The target is the glycerol operon regulatory protein from Micrococcaceae, possibly a single domain of it: MTEPRRSSVQSVERALALIEVVASRGGAATLSELSSVTDLPAATVHRLLRTLITSGYLVQMQDRRYGLSDKLVPIGDAAARRNRL

The starting binder is a 122-residue nanobody (VHH): QVQLVESGGGVVQAGGSLRLSCAASGSIKNIYIMAWYRQAPGNVRRLVAAINGIINYLNYEDSVRGRFTISRDNAENTVSLQMNSLKPEDTAIYYCNVKRIAASFSDDGNSWGQGTQVTVSS

The predicted pose of the binder on its target:
Amino acid sequence: MTEPRRSSVQSVERALALIEVVASRGGAATLSELSSVTDLPAATVHRLLRTLITSGYLVQMQDRRYGLSDKLVPIGDAAARRNRL
Amino acid sequence: QVQLVESGGGVVQAGGSLRLSCAASGSIKNIYIMAWYRQAPGNVRRLVAAINGIINYLNYEDSVRGRFTISRDNAENTVSLQMNSLKPEDTAIYYCNVKRIAASFSDDGNSWGQGTQVTVSS
Repeated sequence: MTEPRRSSVQSVERALALIEVVASRGGAATLSELSSVTDLPAATVHRLLRTLITSGYLVQMQDRRYGLSDKLVPIGDAAARRNRL
Repeated sequence: QVQLVESGGGVVQAGGSLRLSCAASGSIKNIYIMAWYRQAPGNVRRLVAAINGIINYLNYEDSVRGRFTISRDNAENTVSLQMNSLKPEDTAIYYCNVKRIAASFSDDGNSWGQGTQVTVSS
């Protein structure tokens, strides 16, 4: 049984990159697009997407695309309010 | 593997300008961040400026905001740092950094240049 080295840091970076790719694609993207843009294996992308959905950062849409969750709005608003102070 | 070729360092008087350049080659398909770090004597290496090419977001250390400008040439895979109004406090070794979205768990995706010295005399 093999434990992934550096997986905690890489997994965070990969998850954040997936959110950013979805954002750059107008707020929604397919598994195939995400795998292609990131050059990550589809199984890896799928595992990360499952965690992002469970954590409420992405949603799976009825057309099998992955979209940005409304959770990101108040997070972005908080960041914006800090910059105005 | 990503190879980084840095240029543009040197000695300049306070108030002067320098332009650093870094060209990336090799396995550059999934580059997601290109950045400049610096390390002054006795200090840790710290971020100066970065470009997130996915969302076109620029990030600057507060002490250089308004004086330094990072830019990226996607056709040449080159990141540059225009440094204006230089101060003695900017004296450091400047490192080019490229972060790829890692393809495996054993690859952290970071590549570093060898560094270029910038010295600002008063």

The site is mostly helical. One stretch of the target contributes Gln10, Glu13, Arg14, Leu16, Ala17, Glu20, Val21, Ala23 and Ser24, and another contributes Val37 and Thr38, followed by Asp39 and Leu40 in a loop.

All structures and binding effects described here are computed, and none is measured. Residues are numbered sequentially along each chain, not by an antibody scheme. Substitutions are always in the binder, and each mutant is built on the best design so far.

## Mutant 1: positions 52, 99 and 105

Asn52→Ala/Lys99→His/Phe105→Leu removes an amide from CDR2 and replaces a lysine and an aromatic ring in CDR3. The starting binder cannot be placed reliably on the target, so the old residues have no assignable contacts. Carrying these substitutions, the binder forms a weaker predicted interaction than the starting design does.

Its placement is also uncertain, leaving no contacts to explain the loss. The starting design stays.

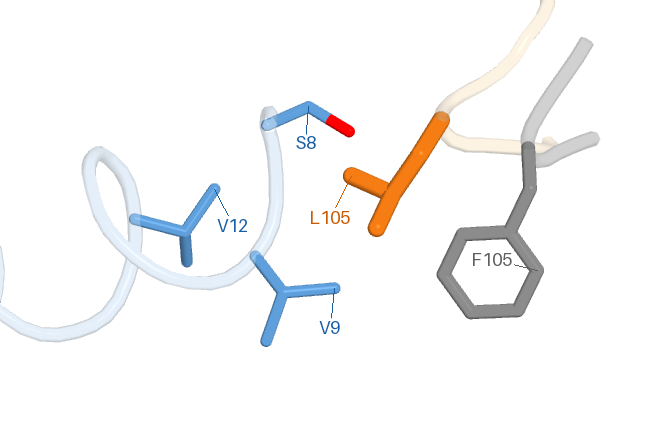
Phe105→Leu near target Ser8, Val9 and Val12, with the old binder laid onto the new pose; the old side chain is gray, the new one orange and target residues blue. The close-ups each come from a single predicted structure, whose polar contacts are dashed; the text counts only contacts that most of the models share.

## Mutant 2: positions 103 and 105

Ala103→Lys/Phe105→Pro puts a positive charge and a backbone-restricting ring into CDR3, where neither old residue has a defined partner. With this pair, predicted binding goes up.

The binder now settles on the site. Lys103 lies against target Asp39 and forms a salt bridge with it, while making a backbone hydrogen bond to target Arg14. Pro105 only grazes target Gln10. The charge pair may anchor the loop and the proline may shape it, but their contributions cannot be separated. Both are carried forward.

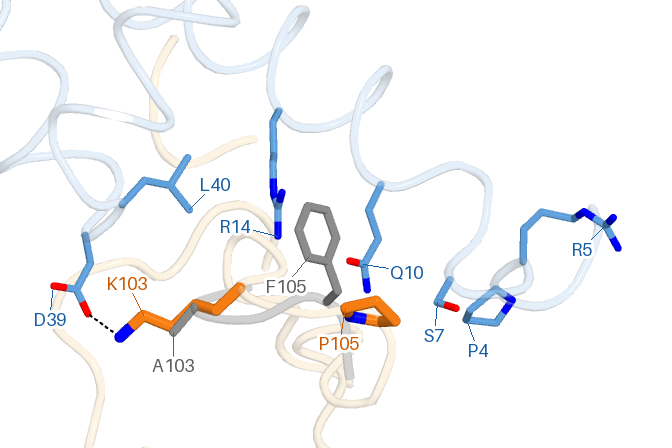
Ala103→Lys/Phe105→Pro with target residues including Gln10, Arg14, Asp39 and Leu40.

## Mutant 3: positions 99 and 101

Lys99→Arg/Ile101→Leu makes two conservative changes in CDR3. Lys99 forms a salt bridge with target Glu13, and Ile101 rests against target Ala17, Thr38 and Leu40. Given these substitutions, modelled binding stays about level.

Arg99 hardly reaches Glu13, while Leu101 keeps Ala17 and Thr38 and trades Leu40 for Glu13. Preserving charge and hydrophobic size probably keeps the interface much as it was. Neither change is kept.

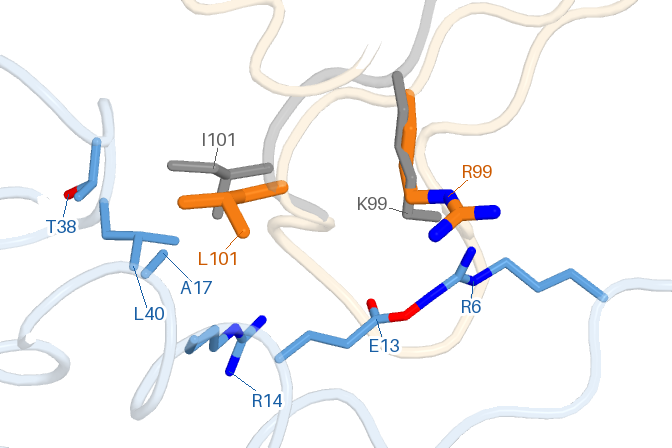
Lys99→Arg/Ile101→Leu with target residues including Glu13, Ala17, Thr38 and Leu40.

## Mutant 4: glutamate at 99

Lys99→Glu reverses the charge of the residue paired with target Glu13. The resulting binder is predicted to be far looser than the best design so far.

It no longer has a dependable placement. The likely cause is repulsion between the new carboxylate and that of Glu13. Lys99 stays.

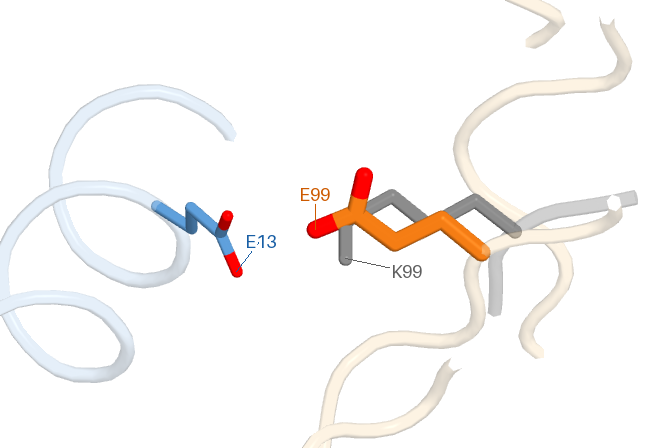
Lys99→Glu with target Glu13.

## Mutant 5: aspartate at 30

Asn30→Asp turns a CDR1 amide that lies against target Asp39 into an acid of nearly the same shape. This mutant is a weaker predicted hit than the best design so far.

Its position on the target becomes uncertain. Since size hardly changes, a negative charge beside Asp39 is the plausible cause, and Asn30 is retained.

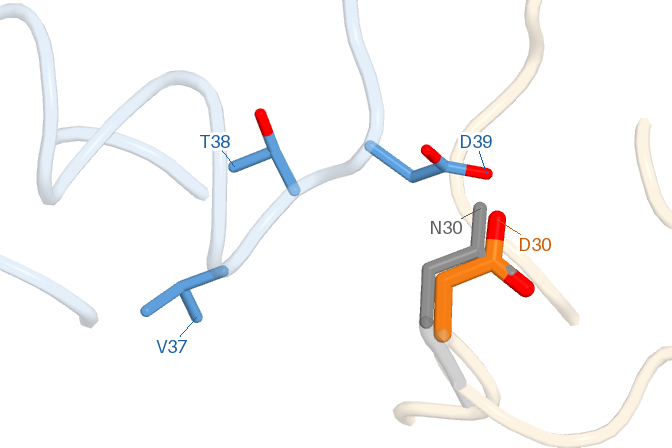
Asn30→Asp with target Val37, Thr38 and Asp39.

## Mutant 6: positions 103, 105 and 108

Lys103→Ala/Pro105→Phe/Asp108→Glu restores two starting residues and lengthens a CDR3 acid. Lys103 engages target Asp39 and Arg14, Pro105 brushes target Gln10, and Asp108 brushes target Arg5 and Gln10. Carrying all three substitutions, the binder is expected to interact more weakly than the best design so far.

No reliable arrangement remains. That fits the loss of the Asp39 salt bridge, although the other two changes may contribute. The set is dropped.

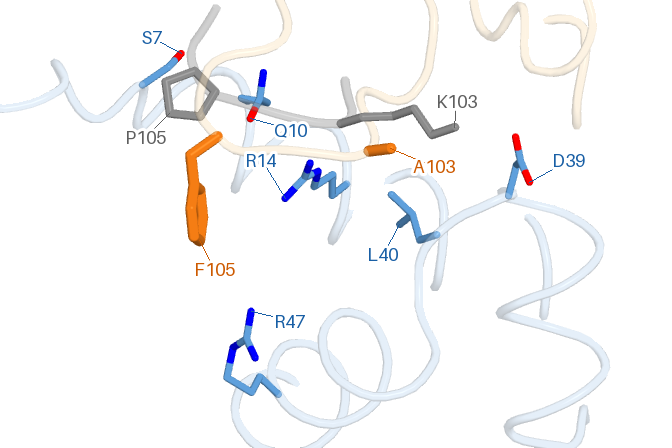
Lys103→Ala/Pro105→Phe with target residues including Gln10, Arg14 and Asp39.

## Mutant 7: arginine at 32

Tyr32→Arg replaces a CDR1 aromatic residue that covers target Ala17 and hydrogen-bonds to target Glu20. With this substitution, computed binding goes up.

Arg32 still packs against Ala17 and now forms salt bridges with both Glu13 and Glu20 of the target. These acids flank Ala17 on one helical face, which probably suits arginine: its aliphatic stem can cover the alanine while its charged tip meets the carboxylates. Arg32 is carried forward.

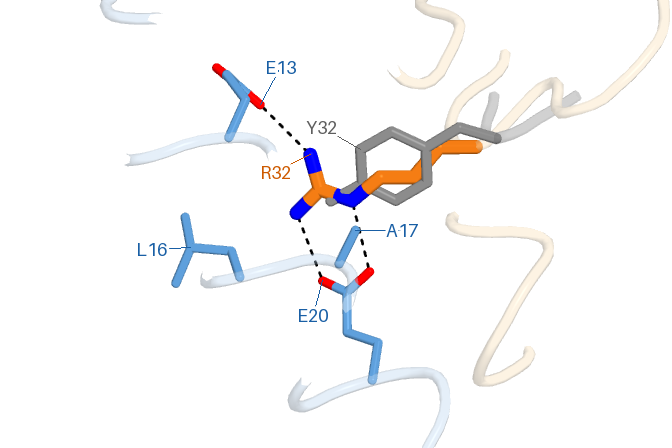
Tyr32→Arg with target Glu13, Leu16, Ala17 and Glu20.

## Mutant 8: positions 32 and 108

Arg32→Gln/Asp108→Thr neutralizes two residues. Arg32 spans target Glu13, Ala17 and Glu20, and Asp108 at this stage hydrogen-bonds to target Ser7. Given this pair, predicted binding drops sharply.

The binder loses its defined position. Glutamine cannot replace the arginine's salt bridges, which is a likely reason, though Thr108 may share responsibility. Both changes are discarded.

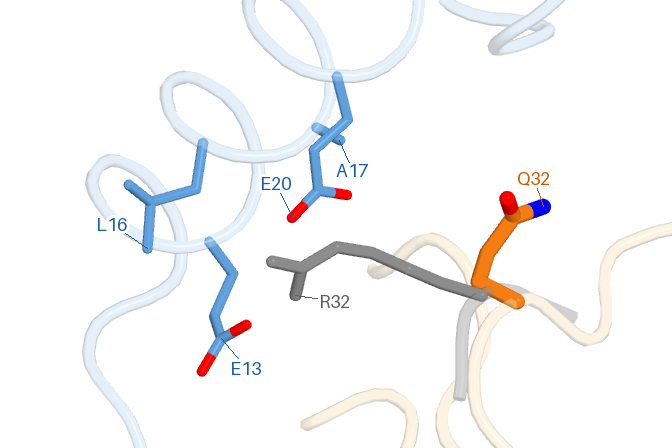
Arg32→Gln, with the mutant laid onto the earlier design's pose, near target Glu13, Leu16, Ala17 and Glu20.

## Mutant 9: isoleucine at 99

Lys99→Ile swaps a charged side chain for a branched hydrophobic one. With Arg32 present, Lys99 makes only marginal contact with target Glu13. The mutant is predicted to be roughly on par with the best design so far.

Ile99 likewise just skims Glu13. A positive charge here seems dispensable, perhaps because Arg32 now pairs with that acid. Lys99 remains.

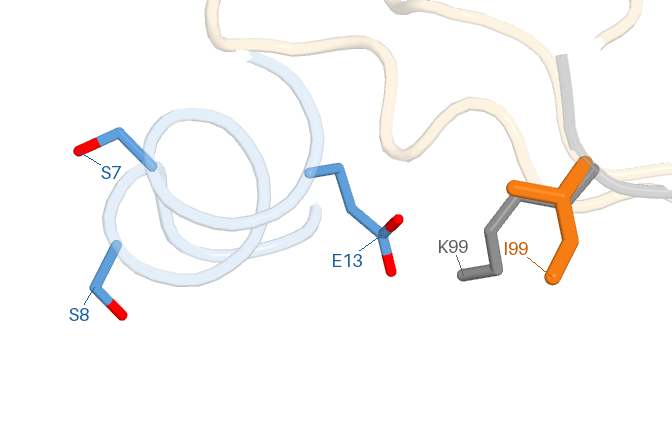
Lys99→Ile with target Ser7, Ser8 and Glu13.

## Mutant 10: proline at 102

Ala102→Pro alters a CDR3 residue that sits against target Gln10 and makes a backbone hydrogen bond to target Arg14. The binder with this proline is a stronger predicted hit than the best design so far.

Pro102 keeps both contacts and adds packing against target Glu13. Its ring offers more surface and restricts the backbone, which may hold the loop in a shape that fits the helix. It is carried forward.

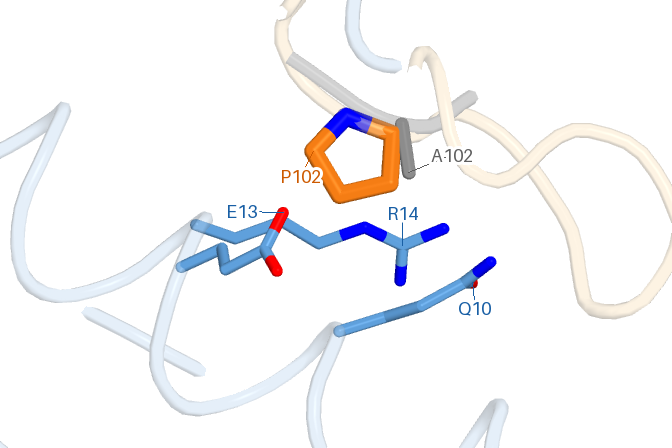
Ala102→Pro with target Gln10, Glu13 and Arg14.

## Mutant 11: arginine at 99

Lys99→Arg now comes alone, in a design where the lysine has no lasting contact with the target. Carrying it, the binder forms a modelled interaction that about matches that of the best design so far.

Arg99 finds no consistent partner either, which probably explains the tolerance. Elsewhere, binder Asn30 comes to rest against target Asp39, with no evident net benefit. The substitution is not adopted here.

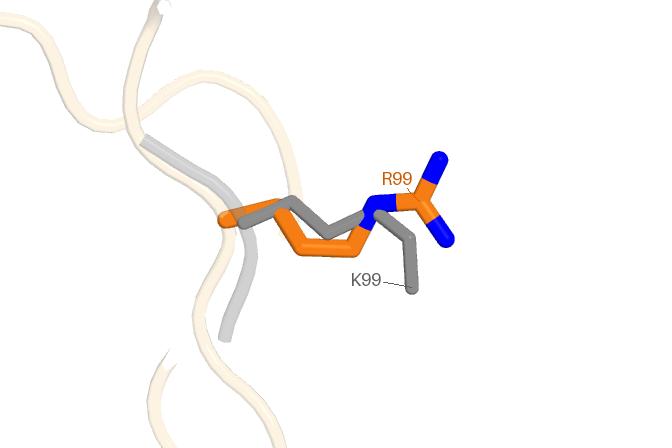
Lys99→Arg, with no target residue close enough to be drawn.

## Mutant 12: phenylalanine at 32

Arg32→Phe puts a nonpolar ring in place of the residue that covers target Ala17 and, in the current design, forms a salt bridge with target Glu20. With this change, predicted binding goes down steeply.

Phe32 only brushes Glu20 and loses the Ala17 packing, although binder Asn30 gains contact with target Asp39. Tyrosine can offer Glu20 a hydrogen bond and arginine a charge as well, so phenylalanine probably suffers from offering neither. Arg32 stays.

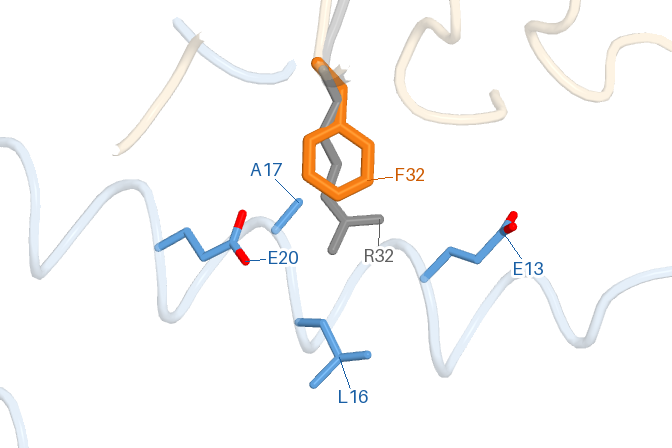
Arg32→Phe with target Glu13, Leu16, Ala17 and Glu20.

## Mutant 13: phenylalanine at 101

Ile101→Phe enlarges the hydrophobic residue lodged among target Ala17, Thr38 and Leu40. Given this substitution, computed binding drops by a wide margin.

Phe101 keeps Ala17 and Thr38, loses Leu40 and reaches target Val21 and Val37. Touching more residues need not mean fitting better. Since leucine is tolerated in mutant 3, the ring may simply be too bulky or rigid for the space between the helices. Ile101 is retained.

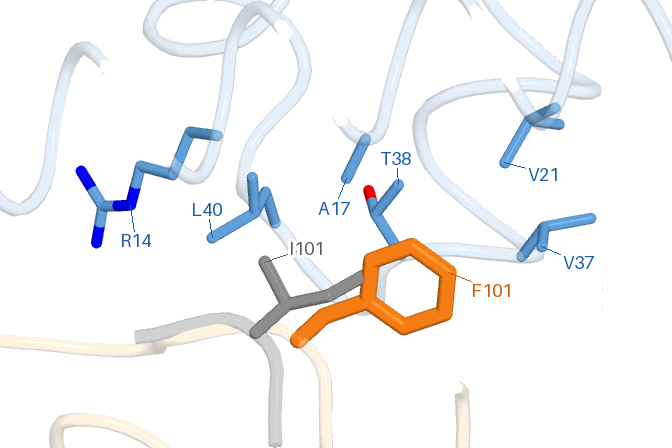
Ile101→Phe with target residues including Ala17, Val21, Val37, Thr38 and Leu40.

## Mutant 14: phenylalanine at 102

Pro102→Phe replaces the proline that meets target Gln10 and Glu13 and has a backbone hydrogen bond to target Arg14. This binder is expected to be looser than the best design so far.

Phe102 preserves all those contacts and adds target Ser8, so the contacts do not explain the decline. Losing proline's restraint on the backbone may outweigh the added surface. Pro102 stays.

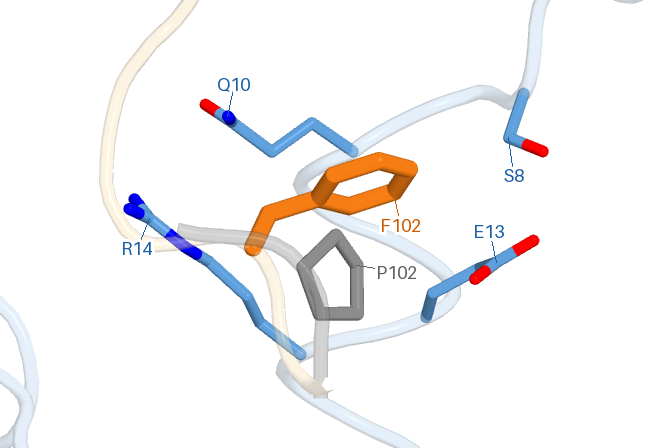
Pro102→Phe with target Ser8, Gln10, Glu13 and Arg14.

## Mutant 15: positions 54 and 107

Ile54→Leu/Asp107→Trp changes a CDR2 residue nestled against target Glu20 and Val21, and a CDR3 residue that skims target Gln10. The binder with both is a far weaker predicted hit than the best design so far.

Each new residue touches the same partners as the old one, leaving the loss unexplained by contacts. Leucine's different branching or tryptophan's bulk could be responsible, but neither is tested alone. Neither is kept.

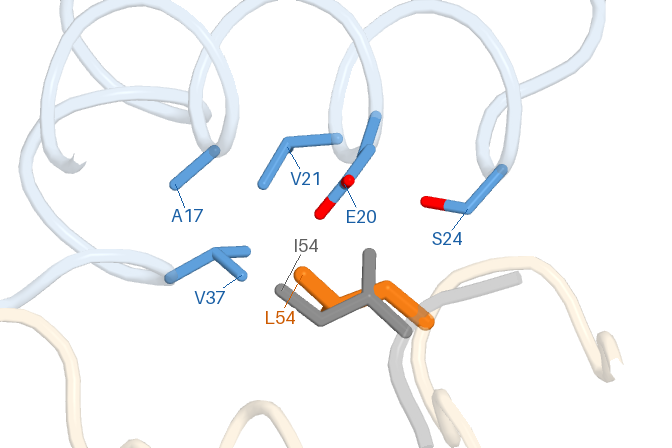
Ile54→Leu with target Ala17, Glu20, Val21, Ser24 and Val37.

## Mutant 16: positions 57, 99 and 108

Tyr57→His/Lys99→Arg/Asp108→Ser spans CDR2 and CDR3. Tyr57 and Lys99 have no persistent target contact, while Asp108 now forms a salt bridge with target Arg6. Carrying the three substitutions, the binder forms a stronger predicted interaction than the best design so far.

His57 and Arg99 still lack steady partners, and Ser108 gives up the salt bridge for a light touch on target Gln10, so direct contacts do not account for the gain. Removing a negative charge near an acidic site might help, as might a change in loop shape. Arg99 alone makes little difference in mutant 11, and no single substitution can be credited. All three are carried forward.

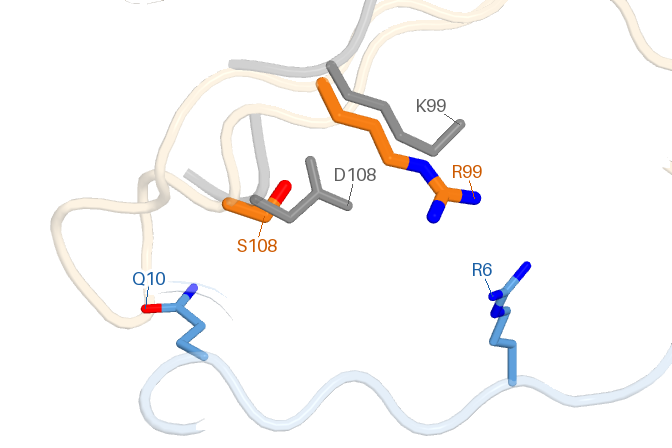
Lys99→Arg/Asp108→Ser with target Arg6 and Gln10.

## Mutant 17: glycine at 102

Pro102→Gly removes the ring that now lies against target Gln10, Glu13 and Arg14. Given this substitution, modelled binding drops greatly.

The binder can no longer be positioned with confidence. Glycine has no side chain to pack and the freest backbone of any residue, supporting the inference that proline helps by stiffening the loop. Pro102 is retained.

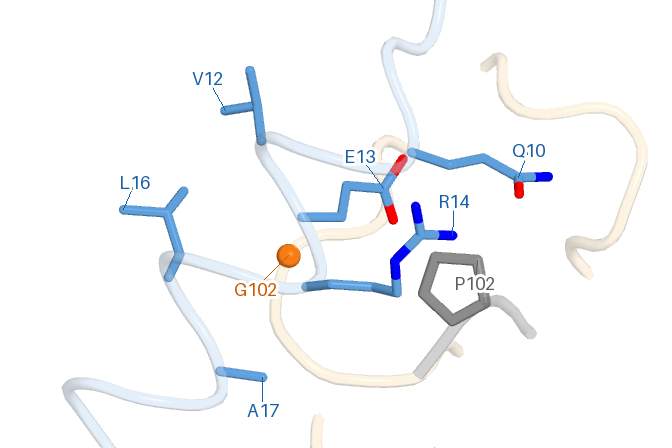
Pro102→Gly, with the mutant laid onto the earlier design's pose, near target residues including Gln10, Glu13 and Arg14.

## Mutant 18: positions 54 and 108

Ile54→Arg/Ser108→Asn introduces a long, charged side chain where isoleucine meets target Glu20 and Val21, and an amide where serine grazes target Gln10. The mutant is predicted to be much looser than the best design so far.

No dependable binding arrangement emerges. Although arginine could in principle pair with Glu20, this spot may need isoleucine's particular hydrophobic shape against Val21. That would also fit mutant 15, but both mutants carry a second substitution. The pair is discarded.

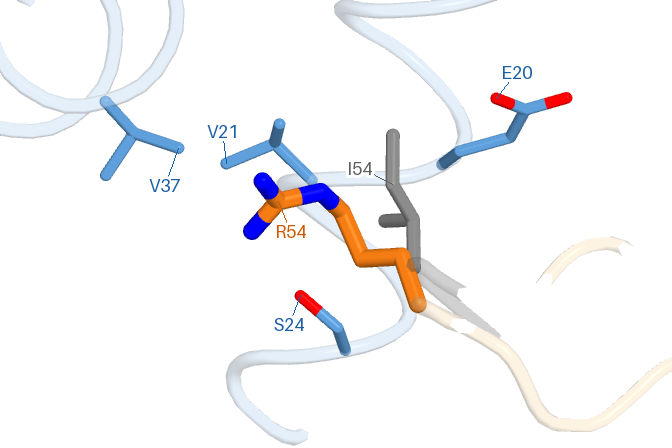
Ile54→Arg with target Glu20, Val21, Ser24 and Val37.

## The resulting design

The best design overall is mutant 16: QVQLVESGGGVVQAGGSLRLSCAASGSIKNIRIMAWYRQAPGNVRRLVAAINGIINHLNYEDSVRGRFTISRDNAENTVSLQMNSLKPEDTAIYYCNVRRIPKSPSDSGNSWGQGTQVTVSS

It differs from the start by Tyr32→Arg/Tyr57→His/Lys99→Arg/Ala102→Pro/Ala103→Lys/Phe105→Pro/Asp108→Ser. It is predicted to bind far better than the starting design, and its interface is modelled with confidence.

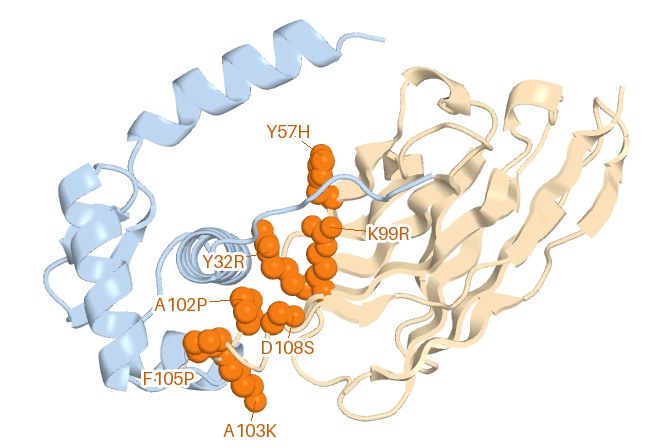
The whole final complex, with the target pale blue, the binder pale orange and side chains that differ from the start as orange spheres.

## What this target wants

The predictions favor positive side chains facing the target's acids. The clearest case is arginine at binder position 32, covering target Ala17 and pairing with Glu20. Lysine at 103 pairs with target Asp39, though its benefit is seen only together with Pro105.

Between these charge pairs, the predictions favor compact packing: a branched aliphatic residue at 101 against target Ala17 and Thr38, and proline at 102 against target Gln10, Glu13 and Arg14. Isoleucine at 54, against target Glu20 and Val21, also looks worth keeping, on less direct evidence. Binder Asn52 hydrogen-bonds to target Glu20, Ile55 rests against the same acid, and Ser104 makes a backbone hydrogen bond to target Gln10, but none of these three is tested alone.

Position 99 accepts lysine, arginine or isoleucine, while His57 and Ser108 are supported only as part of a group. The predictions disfavor acids at 30 or 99, phenylalanine at 32, 101 or 102, and glycine at 102. On this surface, matched charges, a close fit and probably a restrained CDR3 appear to count for more than added bulk.